# Building a nanobody interface on a DUF6188 family protein from Thermocrispum

The target is a DUF6188 family protein from Thermocrispum, possibly a single domain of it.

Target, numbered sequentially: MDLGVAGQFIAEATGEFALVVRTDGGVEVRVESDFTVSGNRGTVTYSPDTITDSTVFNWLVGKRIIAAVVDDAGALTMTLADGTKISVPPDEEFEAWTLAGPGARKIVSMPGGELTVFSGDK

Starting nanobody, also numbered sequentially: QVQLQESGGGLVQPGGSLRLSCAASGSIFGISTMGWYRQAPGKQRELVAAITSSGRAHYADSVKGRFTISRDNAKNTVYLQMNSLKPEDTAVYYCTADPFLVSTRYWGQGTQVTVSS

Backbone model:
């Protein structure tokens, strides 16, 4: 599933027991489970439990999103123009990530990776 | 209108326990990550604990193993159970709500916790 955010820029990226990305297109992606950031800096896996500094992801601000797609298992991959990838596997117990957008758009990665989709426009 | 009301603060001896409560008014509780911050005199406000809308709890290292955050969705209330309290836990404790699609975090008035012999 394509999340429809390609071409948008990251306007805000914060980290307080989560990664929260807000785009210039009015979209928020909130990651509340383990995730991986890979690119020129190598690969780092983050656990939300270790993210207590709101500024740790400020370096993402201003980057352009090339793709944001969800596979059949419910794993999210967000690719940025600089080659950065943010990868979020599904979580067995919790909602791994949530997208909220204009027009009451909402997509939730349910426990086990199934998606619940709320569309303001069908 | 969203309002957050903390209670349960007070004076306690080192090693003691307190339970903070935060009741939320309005409809945002179920779509929010609920949290506790604290601010000691002359210090910056710091994140203590948070609990997601799905019930996943997170803690700062300084309180892990001593504090427990929980939520009761039927009562729109979040709790912070604070055990083995230390003088360095002395602060004003603030309840927060962080709903989806809102850049603004909502804050309570704060409740004073003082750990002193």
């Amino acid at each position: 599933m394509d999340l429809g955010v390609a071409g948008q820029f990251i306007a805000e990226a914060t980290g307080e027991f989560a990664l929260v990305v807000r785009t210039d297109g009015g979209v928020e992606v909130r990651v509340e489970s383990d995730f991986t950031v890979s690119g020129n800096r190598g690969t780092v896996t983050y656990s939300p439990d270790t993210i207590t500094d709101s500024t740790v992801f400020n370096w993402l601000v201003g980057k352009r999103i090339i793709a944001a797609v969800v596979d059949d298992a419910g794993a999210l991959t967000m690719t940025l123009a600089d080659g950065t990838k943010i990868s979020v596997p599904p979580d067995e117990e919790f909602e791994a990530w949530t997208l909220a957008g204009p027009g009451a758009r909402k997509i939730v990665s349910m426990p086990g990776g199934e998606l619940t989709v709320f569309s303001g426009d069908k | 209108q969203v309002q957050l009301q903390e209670s349960g603060g007070g004076l306690v001896q080192p090693g003691g326990s307190l339970r903070l409560s935060c009741a939320a008014s309005g409809s945002i509780f179920g779509i929010s990550t609920m949290g506790w911050y604290r601010q000691a005199p002359g210090k910056q406000r710091e994140l203590v604990a948070a609990i997601t809308s799905s019930g996943r709890a997170h803690y700062a290292d300084s309180v892990k193993g001593r504090f427990t955050i929980s939520r009761d969705n039927a009562k729109n209330t979040v709790y912070l159970q604070m055990n083995s309290l230390k003088p360095e836990d002395t602060a004003v404790y603030y309840c927060t709500a962080d709903p989806f699609l809102v850049s603004t975090r909502y804050w309570g008035q704060g409740t004073q916790v003082t750990v002193s012999s």

Nothing here is measured: the structures are computed, and each effect comes from comparing how a structure prediction model scores the interfaces.

## The far end of CDR2 and the CDR3 loop

The first variant carries G55R + H58A, both in CDR2 of the nanobody. G55 has no side chain, while H58 offers a ring and polar nitrogens. The model can't settle on a reliable placement for the starting nanobody, so what either residue touches is unknown.

Here's the takeaway for G55R + H58A: binding is predicted to deteriorate. Both substitutions are dropped, and the starting nanobody remains the current lead. The variant isn't placed reliably either, so contacts can't explain the result. Alanine's loss of size and polarity at 58 may contribute, but the pair can't be separated.

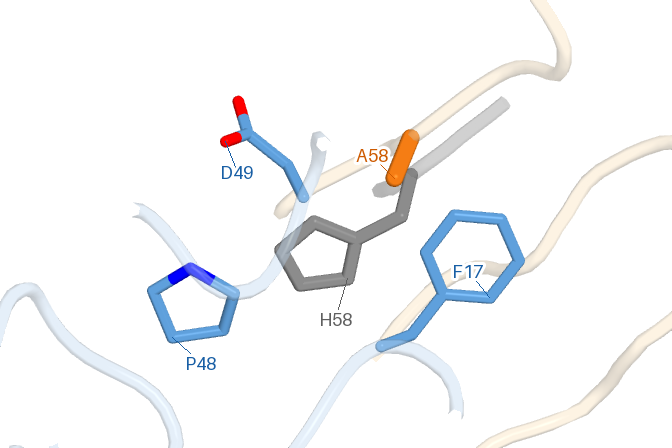
Close-up of H58A, with the old side chain in gray, the new one in orange and target residues F17, P48 and D49 in blue. In every panel, a dashed line is a polar contact in that particular model; only those that persist from model to model count as bonds in the text.

The next variant combines R56P in CDR2 with F100L in the middle of CDR3. R56 is long and positively charged, and F100 is a large aromatic. Their partners in the current lead remain uncertain.

R56P + F100L is evaluated for its predicted effect on binding to the target, and the call is unfavorable. The lead stays as it was. No dependable contacts emerge for P56 or L100. Losing the positive charge at 56 is one plausible cost, though F100L changes at the same time.

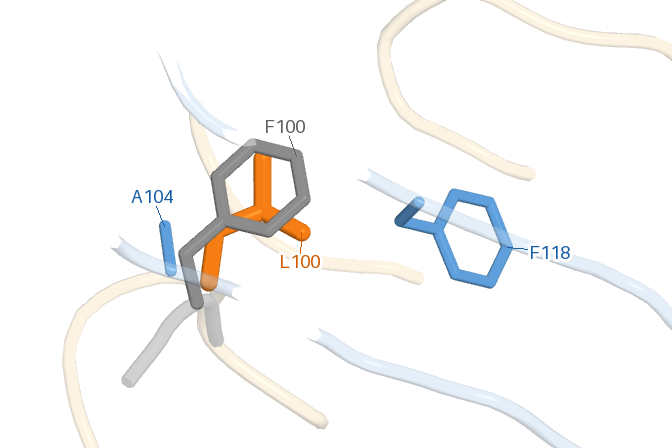
Close-up of F100L, with the old binder laid onto the new pose and target residues A104 and F118 drawn.

R105V changes a single residue near the end of CDR3, replacing a long, positively charged side chain with a short, greasy one. What R105 touches in the lead can't yet be said.

Relative to the current lead, R105V is predicted to weaken the association with the target, and it isn't kept. The new complex is just as uncertain, so V105 has no contacts worth interpreting. Since this substitution stands alone, the predicted cost belongs to it, and the missing charge is the likeliest reason.

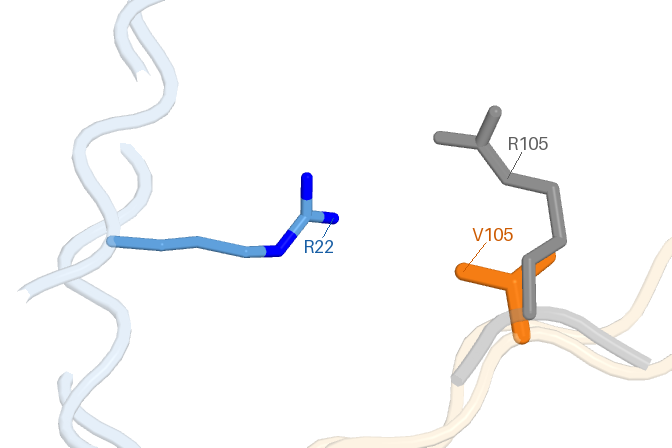
Close-up of R105V, with the old binder laid onto the new pose and target residue R22 drawn.

H58D returns to CDR2, this time alone. It trades the histidine ring for a shorter side chain with a full negative charge. The lead still gives no trustworthy partner for H58.

The takeaway for H58D is that binding is predicted to get worse, so H58 stays. D58 has no reliably modelled contact. The added negative charge may be unwelcome here, but that rests on chemistry, not on an observed clash.

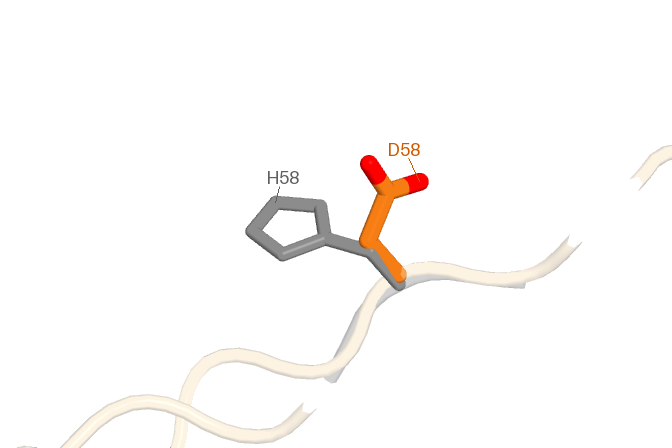
Close-up of H58D, with the old binder laid onto the new pose and no target residue close enough to be drawn.

R56Y + F100L pairs the earlier leucine with a different CDR2 residue. Tyrosine is large and can pack or hydrogen-bond, but it lacks arginine's charge. As before, the contacts of R56 and F100 in the lead are unresolved.

The call on R56Y + F100L is again a predicted one, and it is unfavorable. Neither substitution is carried forward. The placement of Y56 and L100 is too uncertain to read. If position 56 matters here, bulk and aromaticity don't seem to replace a positive charge, but F100L is present in both variants and could share the blame.

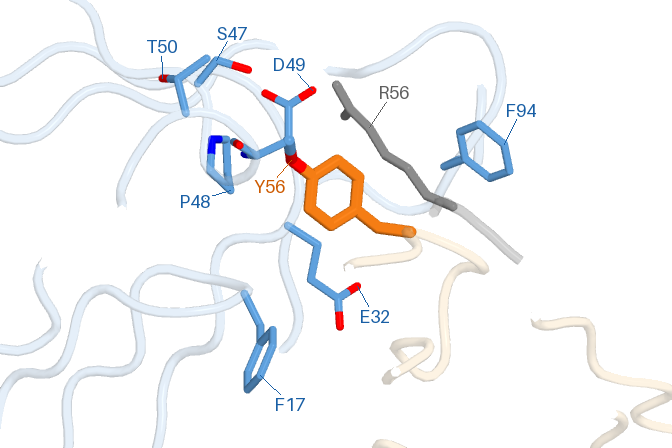
Close-up of R56Y, with target residues F17, E32, S47, P48, D49, T50 and F94 drawn.

F100E + L101N changes two neighbors in CDR3. A large aromatic becomes a negatively charged side chain, and a greasy leucine becomes a polar asparagine. The lead offers no firm contacts for either original residue.

Measured against the current lead, F100E + L101N is predicted to associate less well with the target, and the lead is unchanged. E100 and N101 have no dependable contacts either. Removing the greasy side chain at 101 may hurt, but this variant can't say which substitution matters.

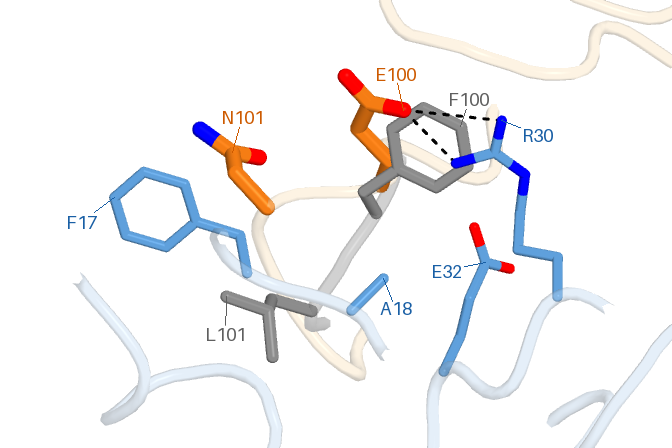
Close-up of F100E + L101N, with the old binder laid onto the new pose and target residues F17, A18, R30 and E32 drawn.

## From the start of CDR2 to the flanks of CDR3

T52R sits early in CDR2, where it replaces a small polar residue with a long, charged one. T52's surroundings in the lead are not confidently modelled.

For T52R, the takeaway is a predicted loss of binding, and T52 is retained. R52 gains no contact that can be trusted. Its extra size may be hard to accommodate, though the model gives no direct evidence of that.

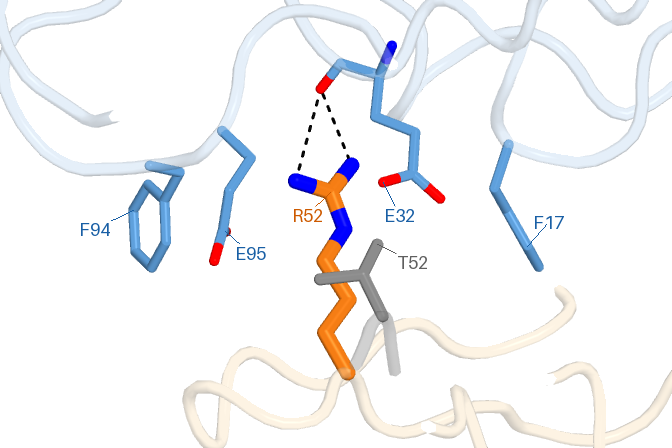
Close-up of T52R, with target residues F17, E32, F94 and E95 drawn.

V102Q + S103R lies in the second half of CDR3. V102 is greasy and S103 is small and polar; the replacements are both larger and more polar, and one is charged. Neither original residue has an established partner in the lead.

The predicted effect of V102Q + S103R on binding is judged unfavorable, so both original residues stay. The new side chains can't be assigned contacts. Extra bulk could be a problem, but the two substitutions can't be told apart.

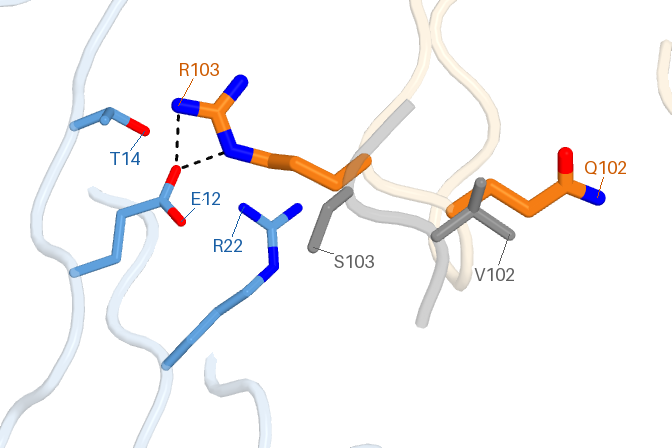
Close-up of V102Q + S103R, with target residues E12, T14 and R22 drawn.

A50G + D98G reaches across two loops. A50 opens CDR2 with a small methyl side chain, and D98 brings a negative charge to the beginning of CDR3. Their roles in the lead are still unclear.

A50G + D98G is predicted to weaken the association relative to the current lead, and neither glycine is kept. The contacts are no clearer afterward. Losing the negative charge at 98 is a reasonable suspect, but A50G can't be ruled out.

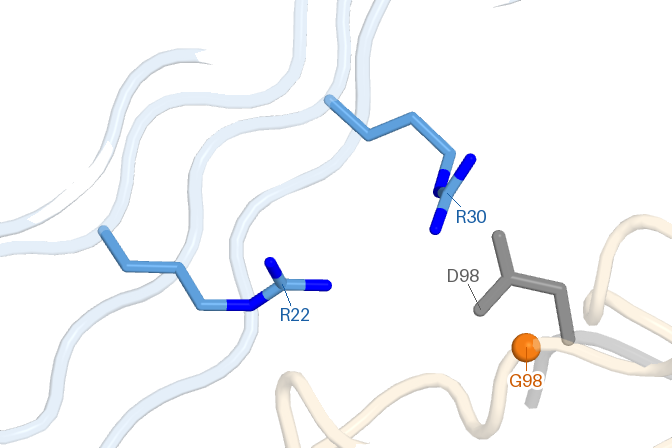
Close-up of D98G, with target residues R22 and R30 drawn.

## CDR2 positions 55 to 58, and CDR3 position 99

G55N tests position 55 alone, adding a modest polar side chain where the nanobody has none. The lead shows no reliable contact for G55.

The takeaway for G55N: binding is predicted to deteriorate, and glycine remains. N55 has no confidently modelled partner, so the contacts don't explain this result.

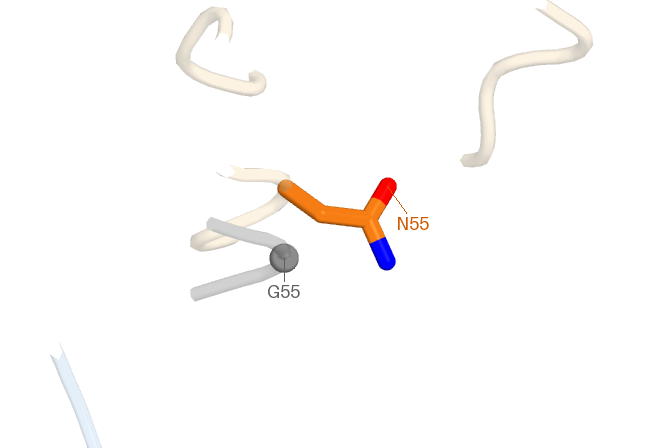
Close-up of G55N, with no target residue close enough to be drawn.

H58V puts a compact, greasy side chain at position 58. The original histidine is larger and polar, but its partners in the lead can't yet be identified.

H58V is evaluated for its predicted effect on binding, and the call is unfavorable. The lead is kept. V58 has no dependable contacts. Valine can't hydrogen-bond through its side chain, so lost polarity may be part of the cost.

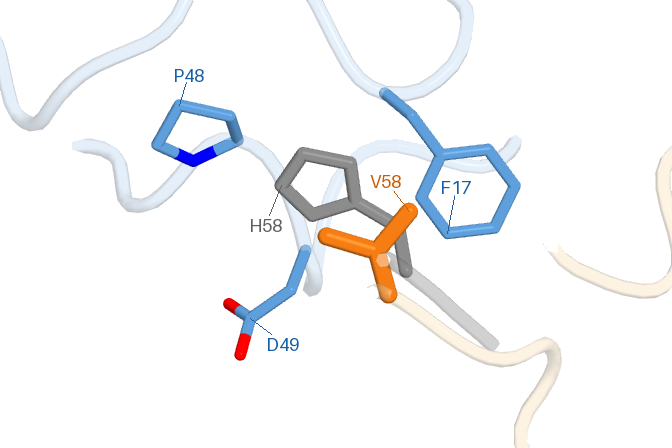
Close-up of H58V, with target residues F17, P48 and D49 drawn.

R56N isolates position 56. Asparagine stays polar but is shorter than arginine and uncharged. R56 still lacks a trusted partner in the lead.

Set against the current lead, R56N is predicted to weaken the association, so R56 stays. No reliable contacts appear for N56. With no second substitution to confuse matters, the result suggests that polarity alone doesn't make up for arginine's length and charge.

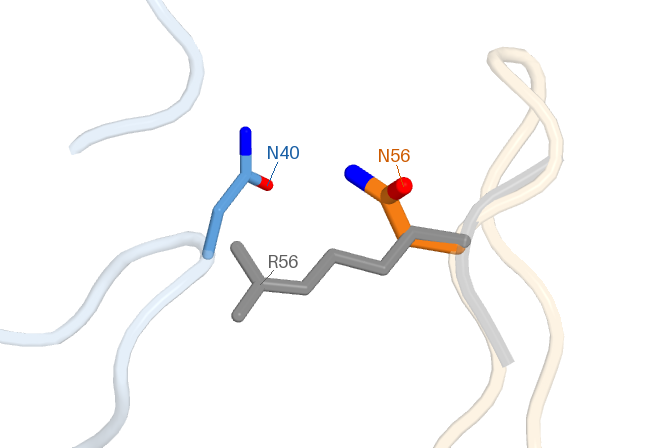
Close-up of R56N, with the old binder laid onto the new pose and target residue N40 drawn.

R56T + P99Y joins a shorter, uncharged CDR2 residue to a large aromatic in CDR3, where rigid P99 normally sits. Neither original residue can be given a firm contact in the lead.

The takeaway for R56T + P99Y is predicted deterioration, and both substitutions are set aside. T56 and Y99 are not placed reliably. Loss of charge at 56 fits the result, but P99Y may also contribute.

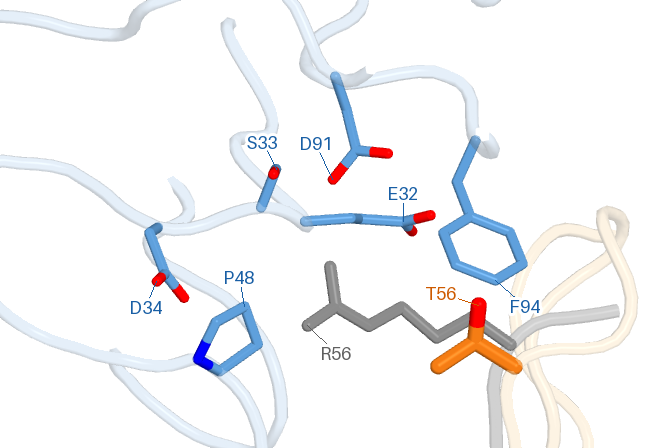
Close-up of R56T, with target residues E32, S33, D34, P48, D91 and F94 drawn.

## CDR2 positions 50 and 53, and the middle of CDR3

A50M + S53R enlarges two CDR2 side chains. Methionine is longer and greasier than alanine; arginine adds length and positive charge in place of serine. The lead gives no dependable view of what A50 or S53 touches.

The predicted effect of A50M + S53R on binding earns a favorable call. Both substitutions are carried forward in the new current lead. The complex now has a confident pose: M50 packs against the target's E16 and F17, and R53 forms a salt bridge with E95. More greasy surface and a matched charge are both likely to help, but their shares can't be separated.

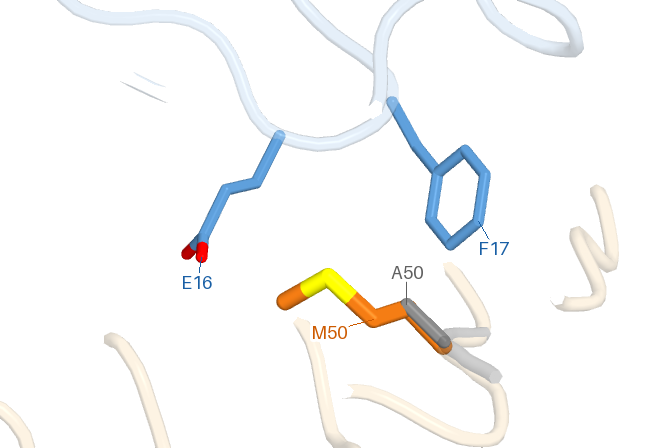
Close-up of A50M, with target residues E16 and F17 drawn.

F100E is now tried alone on this lead. F100, in the middle of CDR3, packs against the target's T98. Glutamate gives up the aromatic ring for a negative charge.

Relative to the current lead, F100E is predicted to strengthen the association by a large margin, and it is carried forward. E100 forms a salt bridge with K106 and packs against A100. V102 also gains a hydrogen bond from its backbone to R22. There are losses: R53 gives up E95 and lies near the like-charged R30 and K106, S54 no longer packs against F94, and R56 loses its salt bridge with D34. The new opposite-charge pairing probably outweighs them.

The earlier, unfavorable F100E + L101N differed in both its starting lead and its second substitution, so the contrast doesn't prove that L101N was at fault.

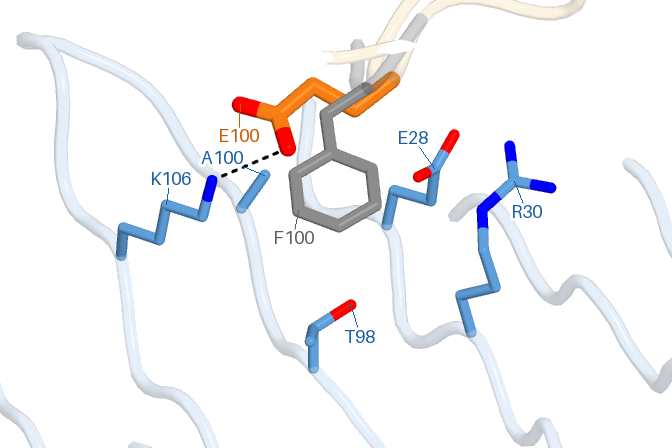
Close-up of F100E, with target residues E28, R30, T98, A100 and K106 drawn.

## The edges of CDR2 and CDR3, and CDR1

H58N + R105K makes two milder changes. In the current lead, H58 packs against F17 and P48 and hydrogen-bonds to D49, while R105 forms a salt bridge with E16. Asparagine remains polar, and lysine remains positive.

The takeaway for H58N + R105K is that binding is predicted to improve, and both substitutions join the lead. N58 packs against F17, P48 and D49 and hydrogen-bonds to D49's backbone; K105 keeps the salt bridge with E16. Elsewhere, S54 again packs against F94, R56 regains D34 and packs on P48, and R53 is no longer close to R30. Preserving polarity and charge likely helps, though neither substitution can claim the gain alone.

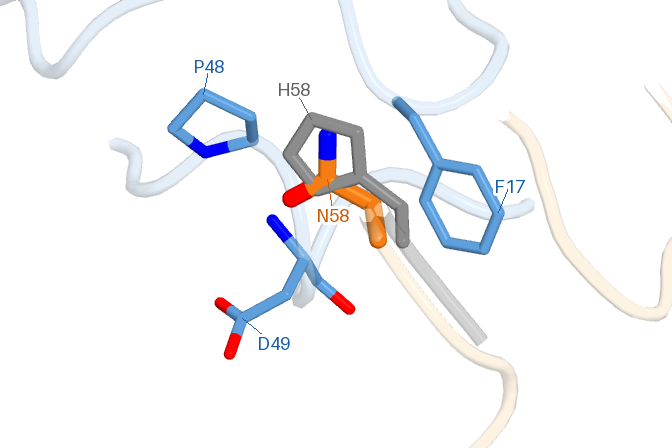
Close-up of H58N, with target residues F17, P48 and D49 drawn.

T33V + D98V replaces two polar residues with valine. In the current lead, T33 in CDR1 hydrogen-bonds to the target's E32, and D98 in CDR3 forms a salt bridge with R30.

T33V + D98V is evaluated for its predicted effect, and the call is strongly unfavorable. The lead stays as it was. V33 makes only slight contact with R30 and E32, and V98 has no steady partner. R56 also exchanges its contacts with S33 and D34 for a salt bridge with D49, and L47 no longer packs on E16. New contacts from S32 to R30 and from N58 to D49 don't compensate in the prediction. The lost hydrogen bond and salt bridge are the likely cause, in unknown proportions.

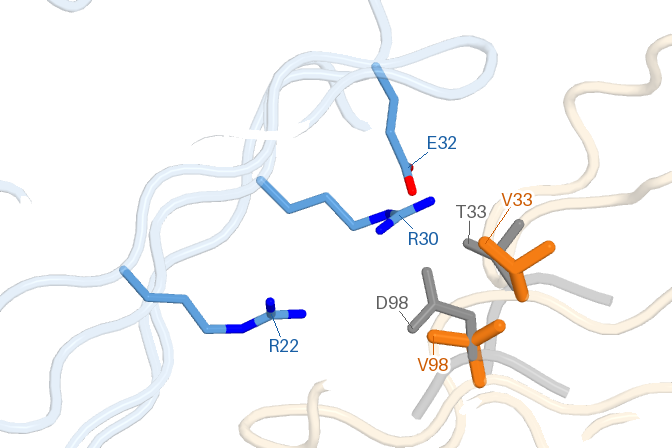
Close-up of T33V + D98V, with target residues R22, R30 and E32 drawn.

S54Y + G55N changes adjacent CDR2 residues. In the lead, S54 packs against F94 and E95 and hydrogen-bonds to E95's backbone, while G55 makes only a slight contact with F94.

Relative to the current lead, S54Y + G55N is not predicted to alter the association appreciably. The substitutions are not carried forward. Y54 packs against E95 and T98, and N55 still only grazes F94. R56 loses its salt bridge with D34 and its packing on P48, while R53 again approaches R30. Tyrosine's added packing surface may roughly offset these losses.

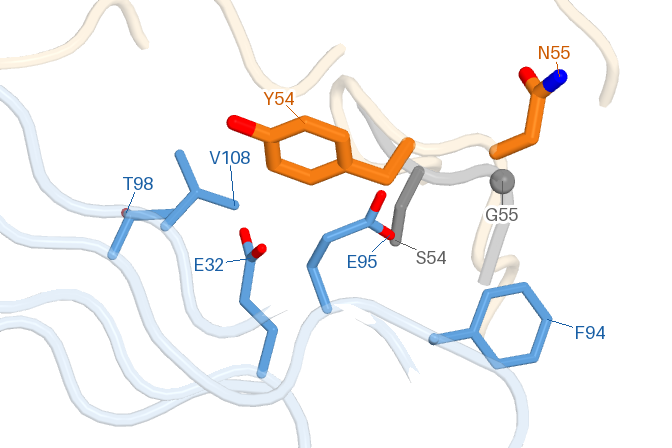
Close-up of S54Y + G55N, with target residues E32, F94, E95, T98 and V108 drawn.

## The assembled interface

The overall best is the lead carrying A50M, S53R, F100E, H58N and R105K, predicted to bind far better than the starting nanobody.

Best design: QVQLQESGGGLVQPGGSLRLSCAASGSIFGISTMGWYRQAPGKQRELVAMITRSGRANYADSVKGRFTISRDNAKNTVYLQMNSLKPEDTAVYYCTADPELVSTKYWGQGTQVTVSS

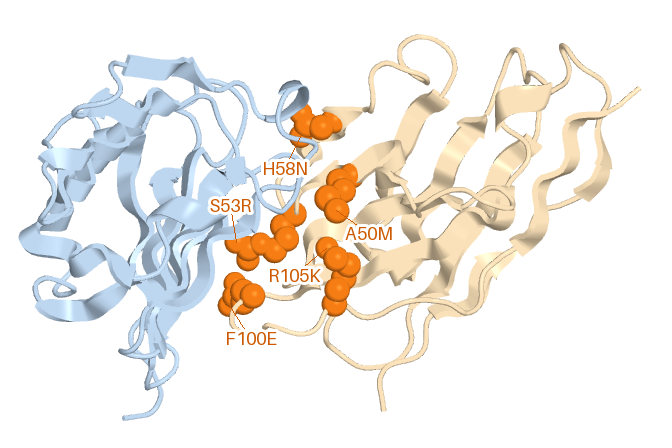
The whole final complex, with the target in pale blue, the binder in pale orange and the side chains that differ from the start as orange spheres.

## What this target wants from a binder

The predictions favor matching charges across a mixed surface. Acidic target residues call for positive side chains: R53 meets E95, R56 meets D34 and D91, K64 meets D49, and K105 meets E16. At 56, every replacement tried is unfavorable, including asparagine alone, so arginine is the one to keep. At 105, valine is unfavorable, whereas lysine preserves the salt bridge in a favorable pair.

Basic target residues call for the reverse. D98 meets R30, and both variants that remove its charge fare worse, though each also changes another residue. E100 meets K106, and F100E alone gives a large predicted gain once the pose is confident. Avoid crowding R30 and K106 with more positive charge; R53 already lies near K106.

Position 50 appears to suit a longer, greasy side chain against E16 and F17, with the caveat that M50 arrived alongside R53. Position 58 favors a neutral polar residue such as asparagine near F17, P48 and D49. Aspartate and valine are unfavorable there on their own, as is alanine in a pair.

Keep T33 for its hydrogen bond to E32, and small T52, which packs on E32. L101 packs on A100 and G101 and uses its backbone to reach E28; V102's backbone reaches R22, and S103 bonds to E12. Changes at these CDR3 positions were tested only in pairs, so caution is wiser than a firm rule. Positions 54 and 55 show little to gain from S54Y + G55N.

Many of the unfavorable substitutions were judged on a starting complex without a reliable pose, so their effects could differ in the final design. Whether that design binds at all remains unknown until it is tested.